Designing a minibinder against a DUF1353 domain-containing protein

The target was a DUF1353 domain-containing protein from Hyphomicrobiales.

Target sequence: MSTERTGELQSLIVAHDRKVGEALAHFEASRQQLQTRDFIVPHSYDGIQTGTIENIDRIRLQWLRPDLFLYIPKAAEPFAFVRHGGKRIVPRTMITDGGTIPKVLGMFGSGLSPMGYLPAFLVHDWEFESHHCGDITNSFEDVRDTMMEILKTMMETGIVNKNIVTFTTIYAGINSPIARGYWNRDPPSCTLPPDQPE

Starting binder sequence: MEEFESEFEFVEEAYRFFEKYKEEFKEVLKSGDPEKQREFVRKLLDSAKNNEMFFIVLLFLDYAAAQGDEEFKEIVDEVLEEYLERKRKQ

Predicted starting complex, target first:
Amino acid sequence: MSTERTGELQSLIVAHDRKVGEALAHFEASRQQLQTRDFIVPHSYDGIQTGTIENIDRIRLQWLRPDLFLYIPKAAEPFAFVRHGGKRIVPRTMITDGGTIPKVLGMFGSGLSPMGYLPAFLVHDWEFESHHCGDITNSFEDVRDTMMEILKTMMETGIVNKNIVTFTTIYAGINSPIARGYWNRDPPSCTLPPDQPE
Amino acid sequence: MEEFESEFEFVEEAYRFFEKYKEEFKEVLKSGDPEKQREFVRKLLDSAKNNEMFFIVLLFLDYAAAQGDEEFKEIVDEVLEEYLERKRKQ
Repeated sequence: MSTERTGELQSLIVAHDRKVGEALAHFEASRQQLQTRDFIVPHSYDGIQTGTIENIDRIRLQWLRPDLFLYIPKAAEPFAFVRHGGKRIVPRTMITDGGTIPKVLGMFGSGLSPMGYLPAFLVHDWEFESHHCGDITNSFEDVRDTMMEILKTMMETGIVNKNIVTFTTIYAGINSPIARGYWNRDPPSCTLPPDQPE
Repeated sequence: MEEFESEFEFVEEAYRFFEKYKEEFKEVLKSGDPEKQREFVRKLLDSAKNNEMFFIVLLFLDYAAAQGDEEFKEIVDEVLEEYLERKRKQ
């Protein structure tokens, strides 16, 4: 990797870290108001549609540091998710933490492994970054529902075991006030890196 | 009234929840009694007052399901789905 590209990647990592830190600070500033909000019931597993996962075996990550990766798509026949309605989502090069599940999961010894659900989190992280870059007009709820659709697709096709508690827990996490605060960062900074050469 | 420690307060609430129910969970699991296990899971779900507490309960149930056998995992799934159906009808 050239010195210029190493410097560019480091700058993107710093921007990513700032963006996450600002989202956490915003959540802390509003936490008390959020605690009094009405209870939001997650959607039923049975009511979620499924789609098609393309080229799951072509997912490629560059390790950057603990819990931080660079997703590098294959140029030919890339990993993609096609929703039940035919909309195709093709994640491109981005910095990802392999999931937006809070560190609190690891602190409590949860059986949930974010890396086991990586394809779903890649699609979700990509749509969040696409929103922050102004490249999509989808709502927070649309992006949440895309994540739940690919997760159910993984469970129904046997990529992962069907697990209603895990499904519901991931739903609650990506539908959380922290996740919405991160979505609502305005003006958001686009933190998508340029594509990496193969 | 924006406290610098808001993130830590959520984590502390989650720790307090885990410590409160961890020993009862161990006893309920050791009992092998499906009805006691259902009642325990129901009790935890019913204790959720808001979205944050519901998330903490889900974190505990995910932990608990990982500790139990397949029969207990099925109980957690069944009770959670029944709970969600009731909430959707309200």

All structures and changes in binding described here were computed, not measured.

The first step put alanine in place of the binder's Ser6, leucine in place of Glu7, methionine in place of Tyr15 and proline in place of Leu61. Relative to the starting design, this variant was predicted to bind far worse. It could not be placed reliably on the target. In helix 1, Ser6 had rested against target Glu28 and Tyr15 against target Phe108, while Glu7 made little contact. Proline may have disrupted helix 3, although no substitution was tested alone.

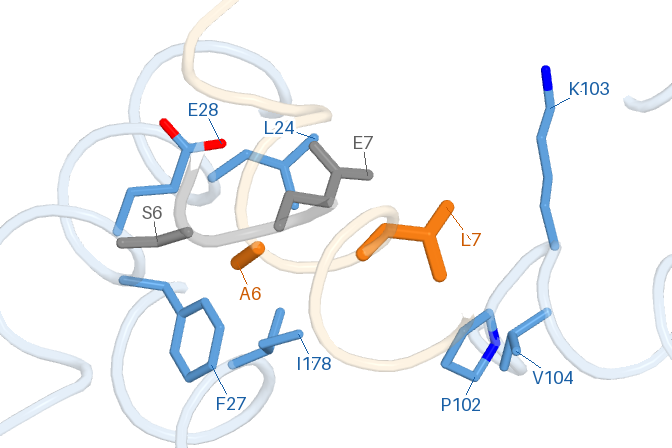
Leu7 and Ala6 are overlaid on the earlier pose near target Leu24 and Glu28, with old side chains gray, new ones orange and target residues blue. Here and below, any dashes link polar atoms that lie close in one sampled model; the discussion ignores those that don't recur across predictions.

The next step put aspartate in place of Lys73 and glutamine in place of Asp77, both in helix 4. Modelled with the target, the variant seemed a stronger binder and became the current lead. Asp77 had lain against target Ile164, whereas Gln77 hydrogen-bonded to that residue's backbone and packed against target Asn163 and Val165. A longer, neutral amide plausibly suited this spot, since it can donate a hydrogen bond. Position 73, previously out of contact, only grazed target Asn163.

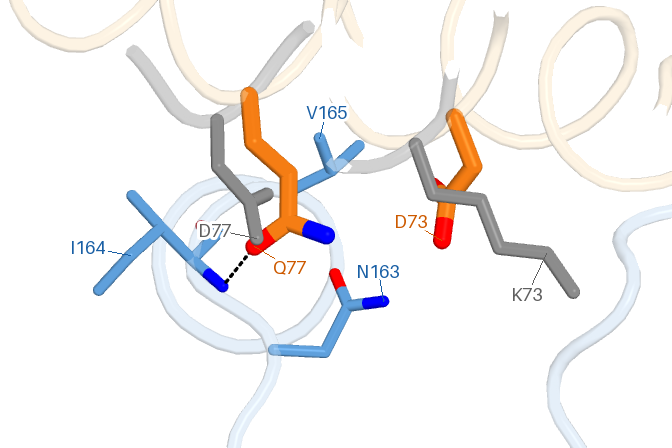
Gln77 and Asp73 are shown with target Asn163, Ile164 and Val165.

With histidine in place of Ala48 and serine in place of Asn50 in a loop, and tyrosine in place of Phe55 and alanine in place of Leu59 in helix 3, the binder appeared to underperform the current lead. Tyr55 added a hydrogen bond to the backbone of target Ala172, and Ser50 settled against target Gln35. However, Ala59 gave up most of leucine's packing against target Leu105 and Phe108, and this lost hydrophobic contact may have outweighed the gains.

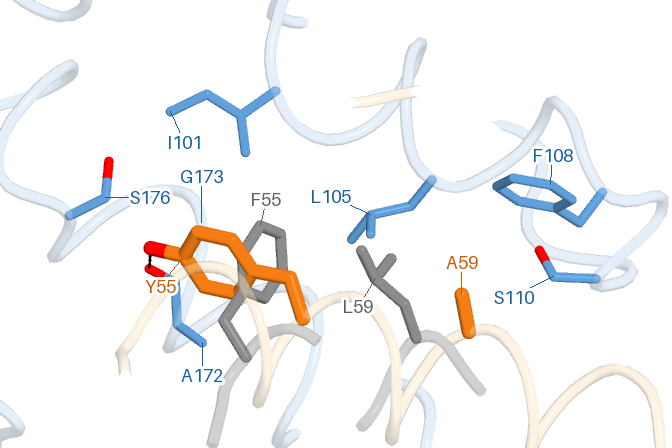
Tyr55 and Ala59 are shown with target Leu105, Phe108, Ala172 and Gly173.

Tyrosine in place of Phe10, glutamine in place of Glu13, lysine in place of Glu52 and valine in place of Leu61 came next. Compared with the current lead, the binder showed a large predicted loss of affinity. No dependable complex emerged. Both glutamates had formed salt bridges with target Arg31, so neutralizing one and reversing the other probably turned attraction into repulsion.

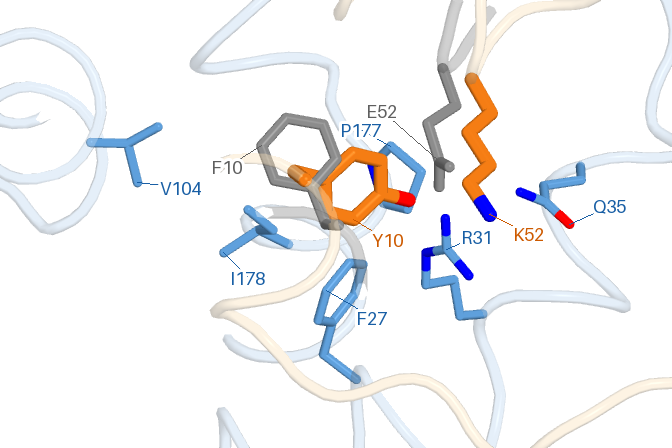
Tyr10 and Lys52 are overlaid on the earlier pose near target Phe27, Arg31 and Gln35.

Relative to the current lead, glutamate in place of Lys87 and aspartate in place of Arg88 probably made binding far worse. The model found no convincing arrangement. At the end of helix 4, Lys87 had lain along target Phe39 and Val41, and Arg88 had hydrogen-bonded to the backbone of target Pro42 and His43. Shorter, acidic side chains would be poorly equipped for either role.

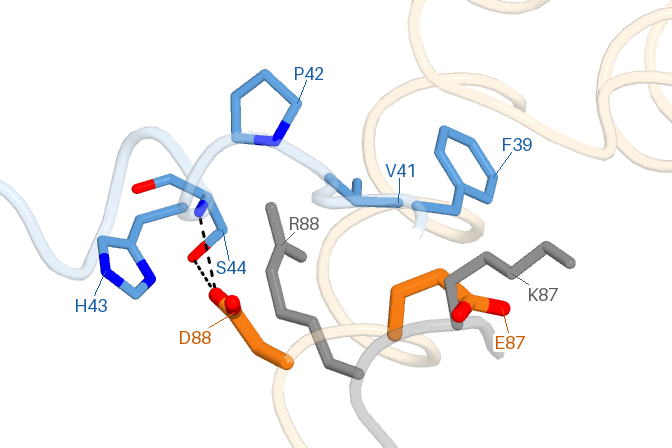
Asp88 and Glu87 are shown with the target stretch from Phe39 to Ser44.

The variant with arginine in place of Glu13 and methionine in place of Asn51 seemed a weaker binder in the modelled complex. Arg13 set a positive charge beside target Arg31, where there had been a salt bridge. In helix 3, Met51 exchanged asparagine's hydrogen bonds to the backbone of target Asp38 and Ile40 for packing and a backbone bond with target Leu34. Either change could have been responsible.

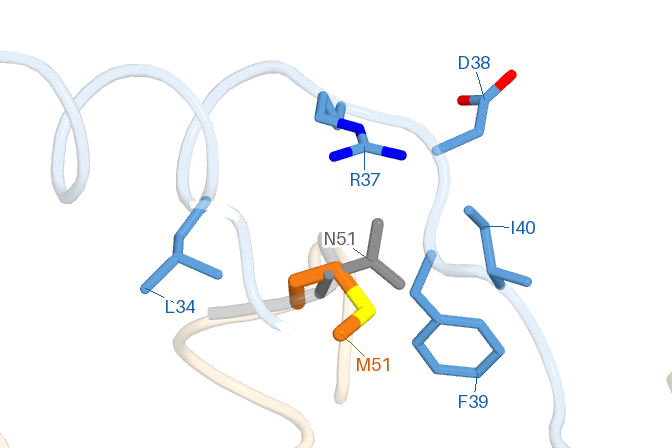
Met51 is shown with target Leu34, Asp38, Phe39 and Ile40.

With tyrosine in place of Phe10, glutamine in place of Val11, alanine in place of Leu58 and asparagine in place of Asp62, the binder appeared to outbind the current lead, and replaced it. In helix 3, Asn62 left aspartate's partners, target Ser110, Gly111 and Leu112, and hydrogen-bonded to target Thr166 and Thr169. The backbone of Ala58 also bonded to that Thr169, perhaps because a smaller side chain let the helices approach. Tyr10 added packing against target Phe27, while Gln11 loosened contact with target Met107. The four contributions could not be separated.

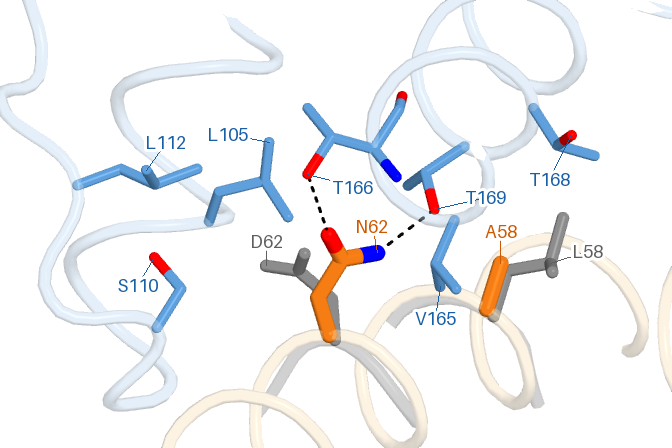
Asn62 and Ala58 are shown with target Val165, Thr166, Thr168 and Thr169.

Compared with the current lead, the binder carrying aspartate in place of both Tyr15 and Glu52 showed essentially no change in predicted affinity. It was not kept. Asp52 remained against target Pro177 and hydrogen-bonded to target Gln35, preserving an acid in that region. Asp15 lost tyrosine's contact with target Phe108, suggesting that this contact was dispensable.

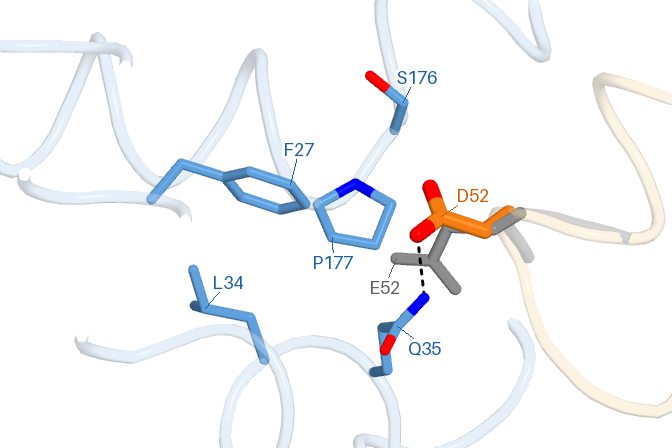
Asp52 is shown with target Phe27, Gln35 and Pro177.

Relative to the current lead, methionine in place of Phe18 and tryptophan in place of Leu61 probably made binding far worse. The binder had no reliable placement. Phe18, in helix 1, had packed against target Phe108, an aromatic pairing that methionine could not reproduce. Leu61 had only brushed target Val165, so any harm from tryptophan may have involved the binder's own fold.

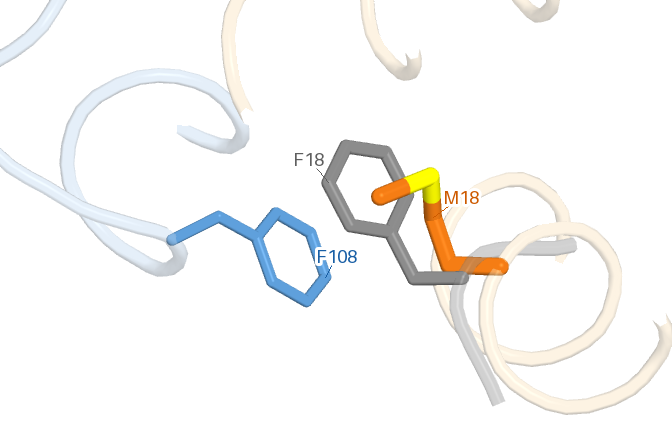
Met18 is shown with target Phe108.

The variant with aspartate in place of Glu9 and glutamate in place of Gln77 seemed no different as a binder when modelled, and the current lead stood. The binder shifted, Asp9 lost contact with target Ile178, and Glu77 packed against target Ile164, which Gln77 had by then only grazed. The salt bridge from Glu13 to target Arg31 also vanished, so it was apparently not essential.

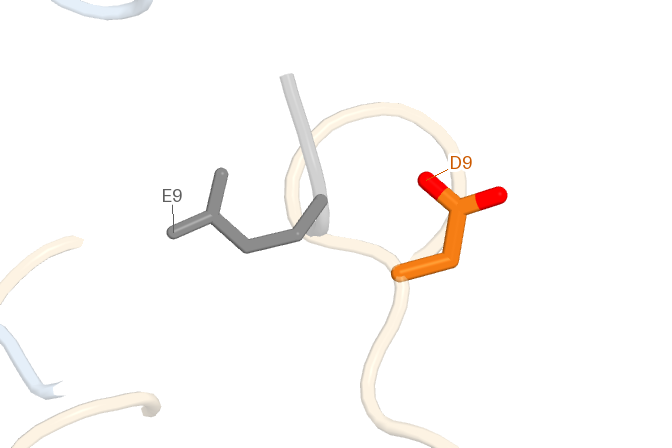
Asp9 is shown with the old binder overlaid on the new pose and no target residue near enough to draw.

With proline in place of Ala14 and Leu84, methionine in place of Phe54 and valine in place of Ala58, the binder appeared to fall far short of the current lead. Pro14 lost contact with target Phe108, and Met54 kept target Phe39 but lost target Thr168 and Ala172. Although Val58 and Pro84 found new neighbours, the binder moved, and neither Ala58's backbone bond nor Asn62's bonds to the target threonines survived. Prolines in helices 1 and 4 may have distorted the scaffold.

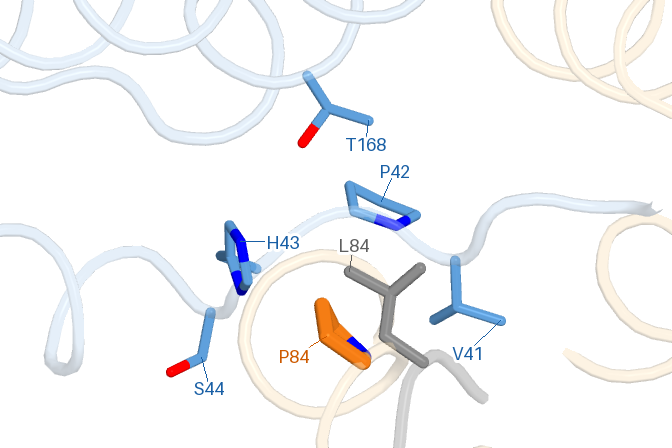
Pro84 is shown with target Val41, Pro42, His43 and Ser44.

Compared with the current lead, the binder carrying methionine in place of Glu7 and glutamate in place of Ala66 showed about the same predicted affinity. Neither substitution was retained. Met7 made no lasting contact. In helix 3, Glu66 added hydrogen bonds to target Ser110 and the backbone of target Gly111, but Arg88 lost some of its contacts, possibly cancelling the gain.

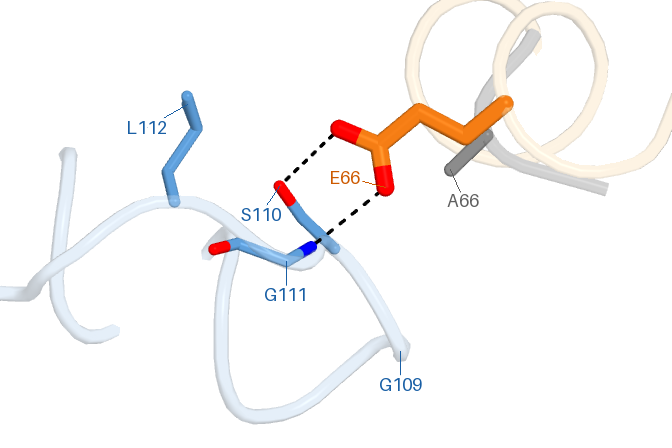
Glu66 is shown with target Gly109, Ser110, Gly111 and Leu112.

Another step put glutamine in place of Glu9, asparagine in place of Ala14, tyrosine in place of Phe18 and glutamate in place of Tyr83. Relative to the current lead, the variant probably bound far worse. Its position on the target was uncertain. Ala14 and Phe18 had both met target Phe108, and Tyr83, in helix 4, had met target Phe39. Bringing polar groups against these rings was a likely cost.

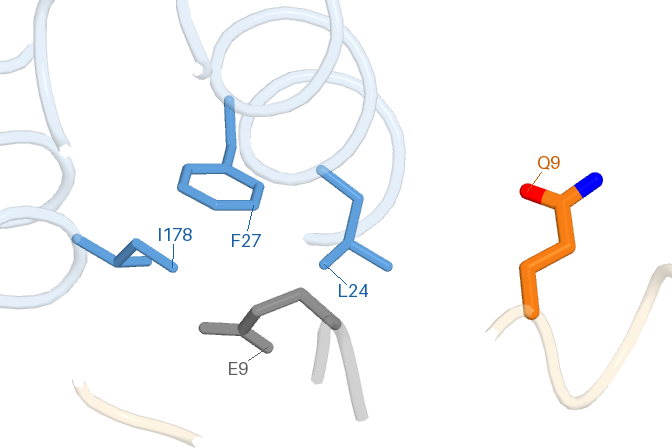
Gln9 is overlaid on the earlier pose near target Leu24, Phe27 and Ile178.

The variant with arginine in place of Tyr10, proline in place of Phe55, methionine in place of Tyr63 and glycine in place of Tyr83 seemed a much weaker binder in the model. No credible complex was obtained. Four aromatic side chains had gone, including Phe55, which had covered target Ile101, Thr169, Ala172 and Gly173. Proline and glycine may also have destabilized their helices.

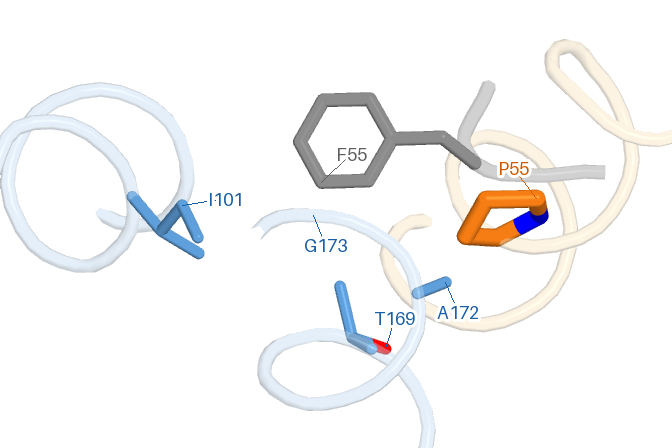
Pro55 is overlaid on the earlier pose near target Ile101, Thr169, Ala172 and Gly173.

With aspartate in place of Glu7, methionine in place of Tyr10 and Tyr63, and valine in place of Lys87, the binder appeared to underperform the current lead. Met63 kept contact with target Gly109 and added target Ser110, while Val87 still packed against target Phe39 and Val41. The clearest loss was at position 10, where methionine reached neither target Phe27 nor Ile178, suggesting a need for an aromatic ring.

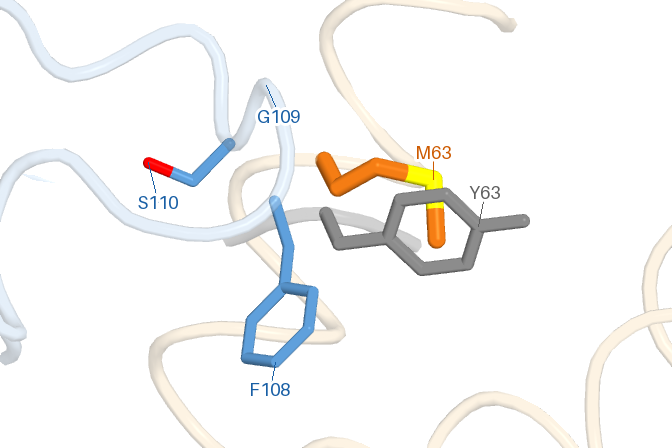
Met63 is shown with target Phe108, Gly109 and Ser110.

Compared with the current lead, the binder carrying valine in place of Glu7 and serine in place of Asn51 showed a predicted gain in affinity, and both substitutions were kept. Val7 had no steady partner. Ser51 retained the hydrogen bond to the backbone of target Ile40 but gave up target Asp38 and Phe39. Elsewhere, Glu52 gained packing against target Phe27, and Asn62 and Tyr63 gained bonds to the target's backbone. The smaller serine may have let helix 3 sit more snugly, though the local contacts alone did not explain the gain.

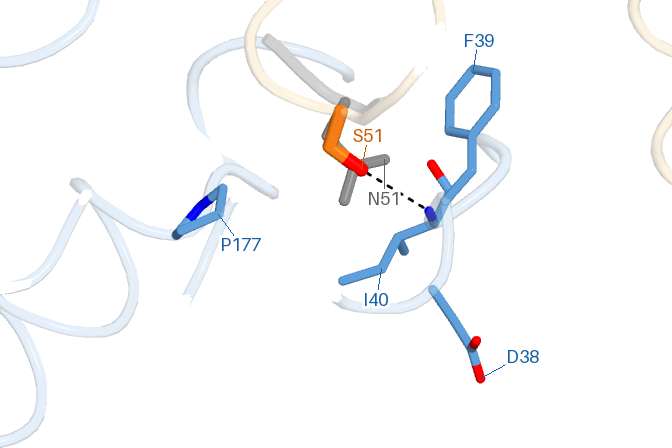
Ser51 is shown with target Asp38, Phe39, Ile40 and Pro177.

This design was the best overall and was predicted to bind far better than the starting one. It carried Val7, Tyr10, Gln11, Ser51, Ala58, Asn62, Asp73 and Gln77.

Final binder sequence: MEEFESVFEYQEEAYRFFEKYKEEFKEVLKSGDPEKQREFVRKLLDSAKNSEMFFIVALFLNYAAAQGDEEFDEIVQEVLEEYLERKRKQ

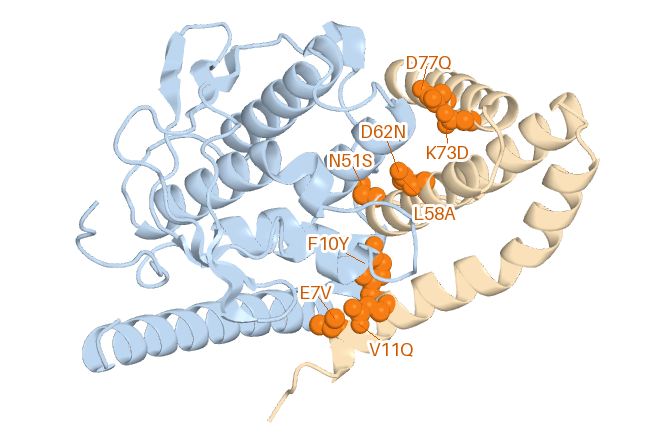
The final complex is shown with the target pale blue, the binder pale orange and the substituted side chains as orange spheres.

The predictions favored a binder whose helix 3 combined hydrophobic packing with a few well-placed hydrogen bonds. Phe54, Phe55 and Leu59 covered the surface around target Phe39, Leu105 and Ala172, a small residue at 58 and an amide at 62 met target Thr169, and a small polar residue at 51 bonded to the backbone of target Ile40. Helix 1 supplied Tyr10 for target Phe27 and the nonpolar Ala14 and Phe18 for target Phe108, while acids at 13 and 52 faced target Arg31. Helix 4 contributed Gln77 beside target Ile164, Tyr83 against target Phe39, and Arg88 for the backbone of target Pro42 and His43. The predictions disfavored positive charge near target Arg31, a pair of acids at 87 and 88, loss of the binder's central aromatic residues, replacement of Leu61 and prolines within helices, although each was tested only alongside other substitutions.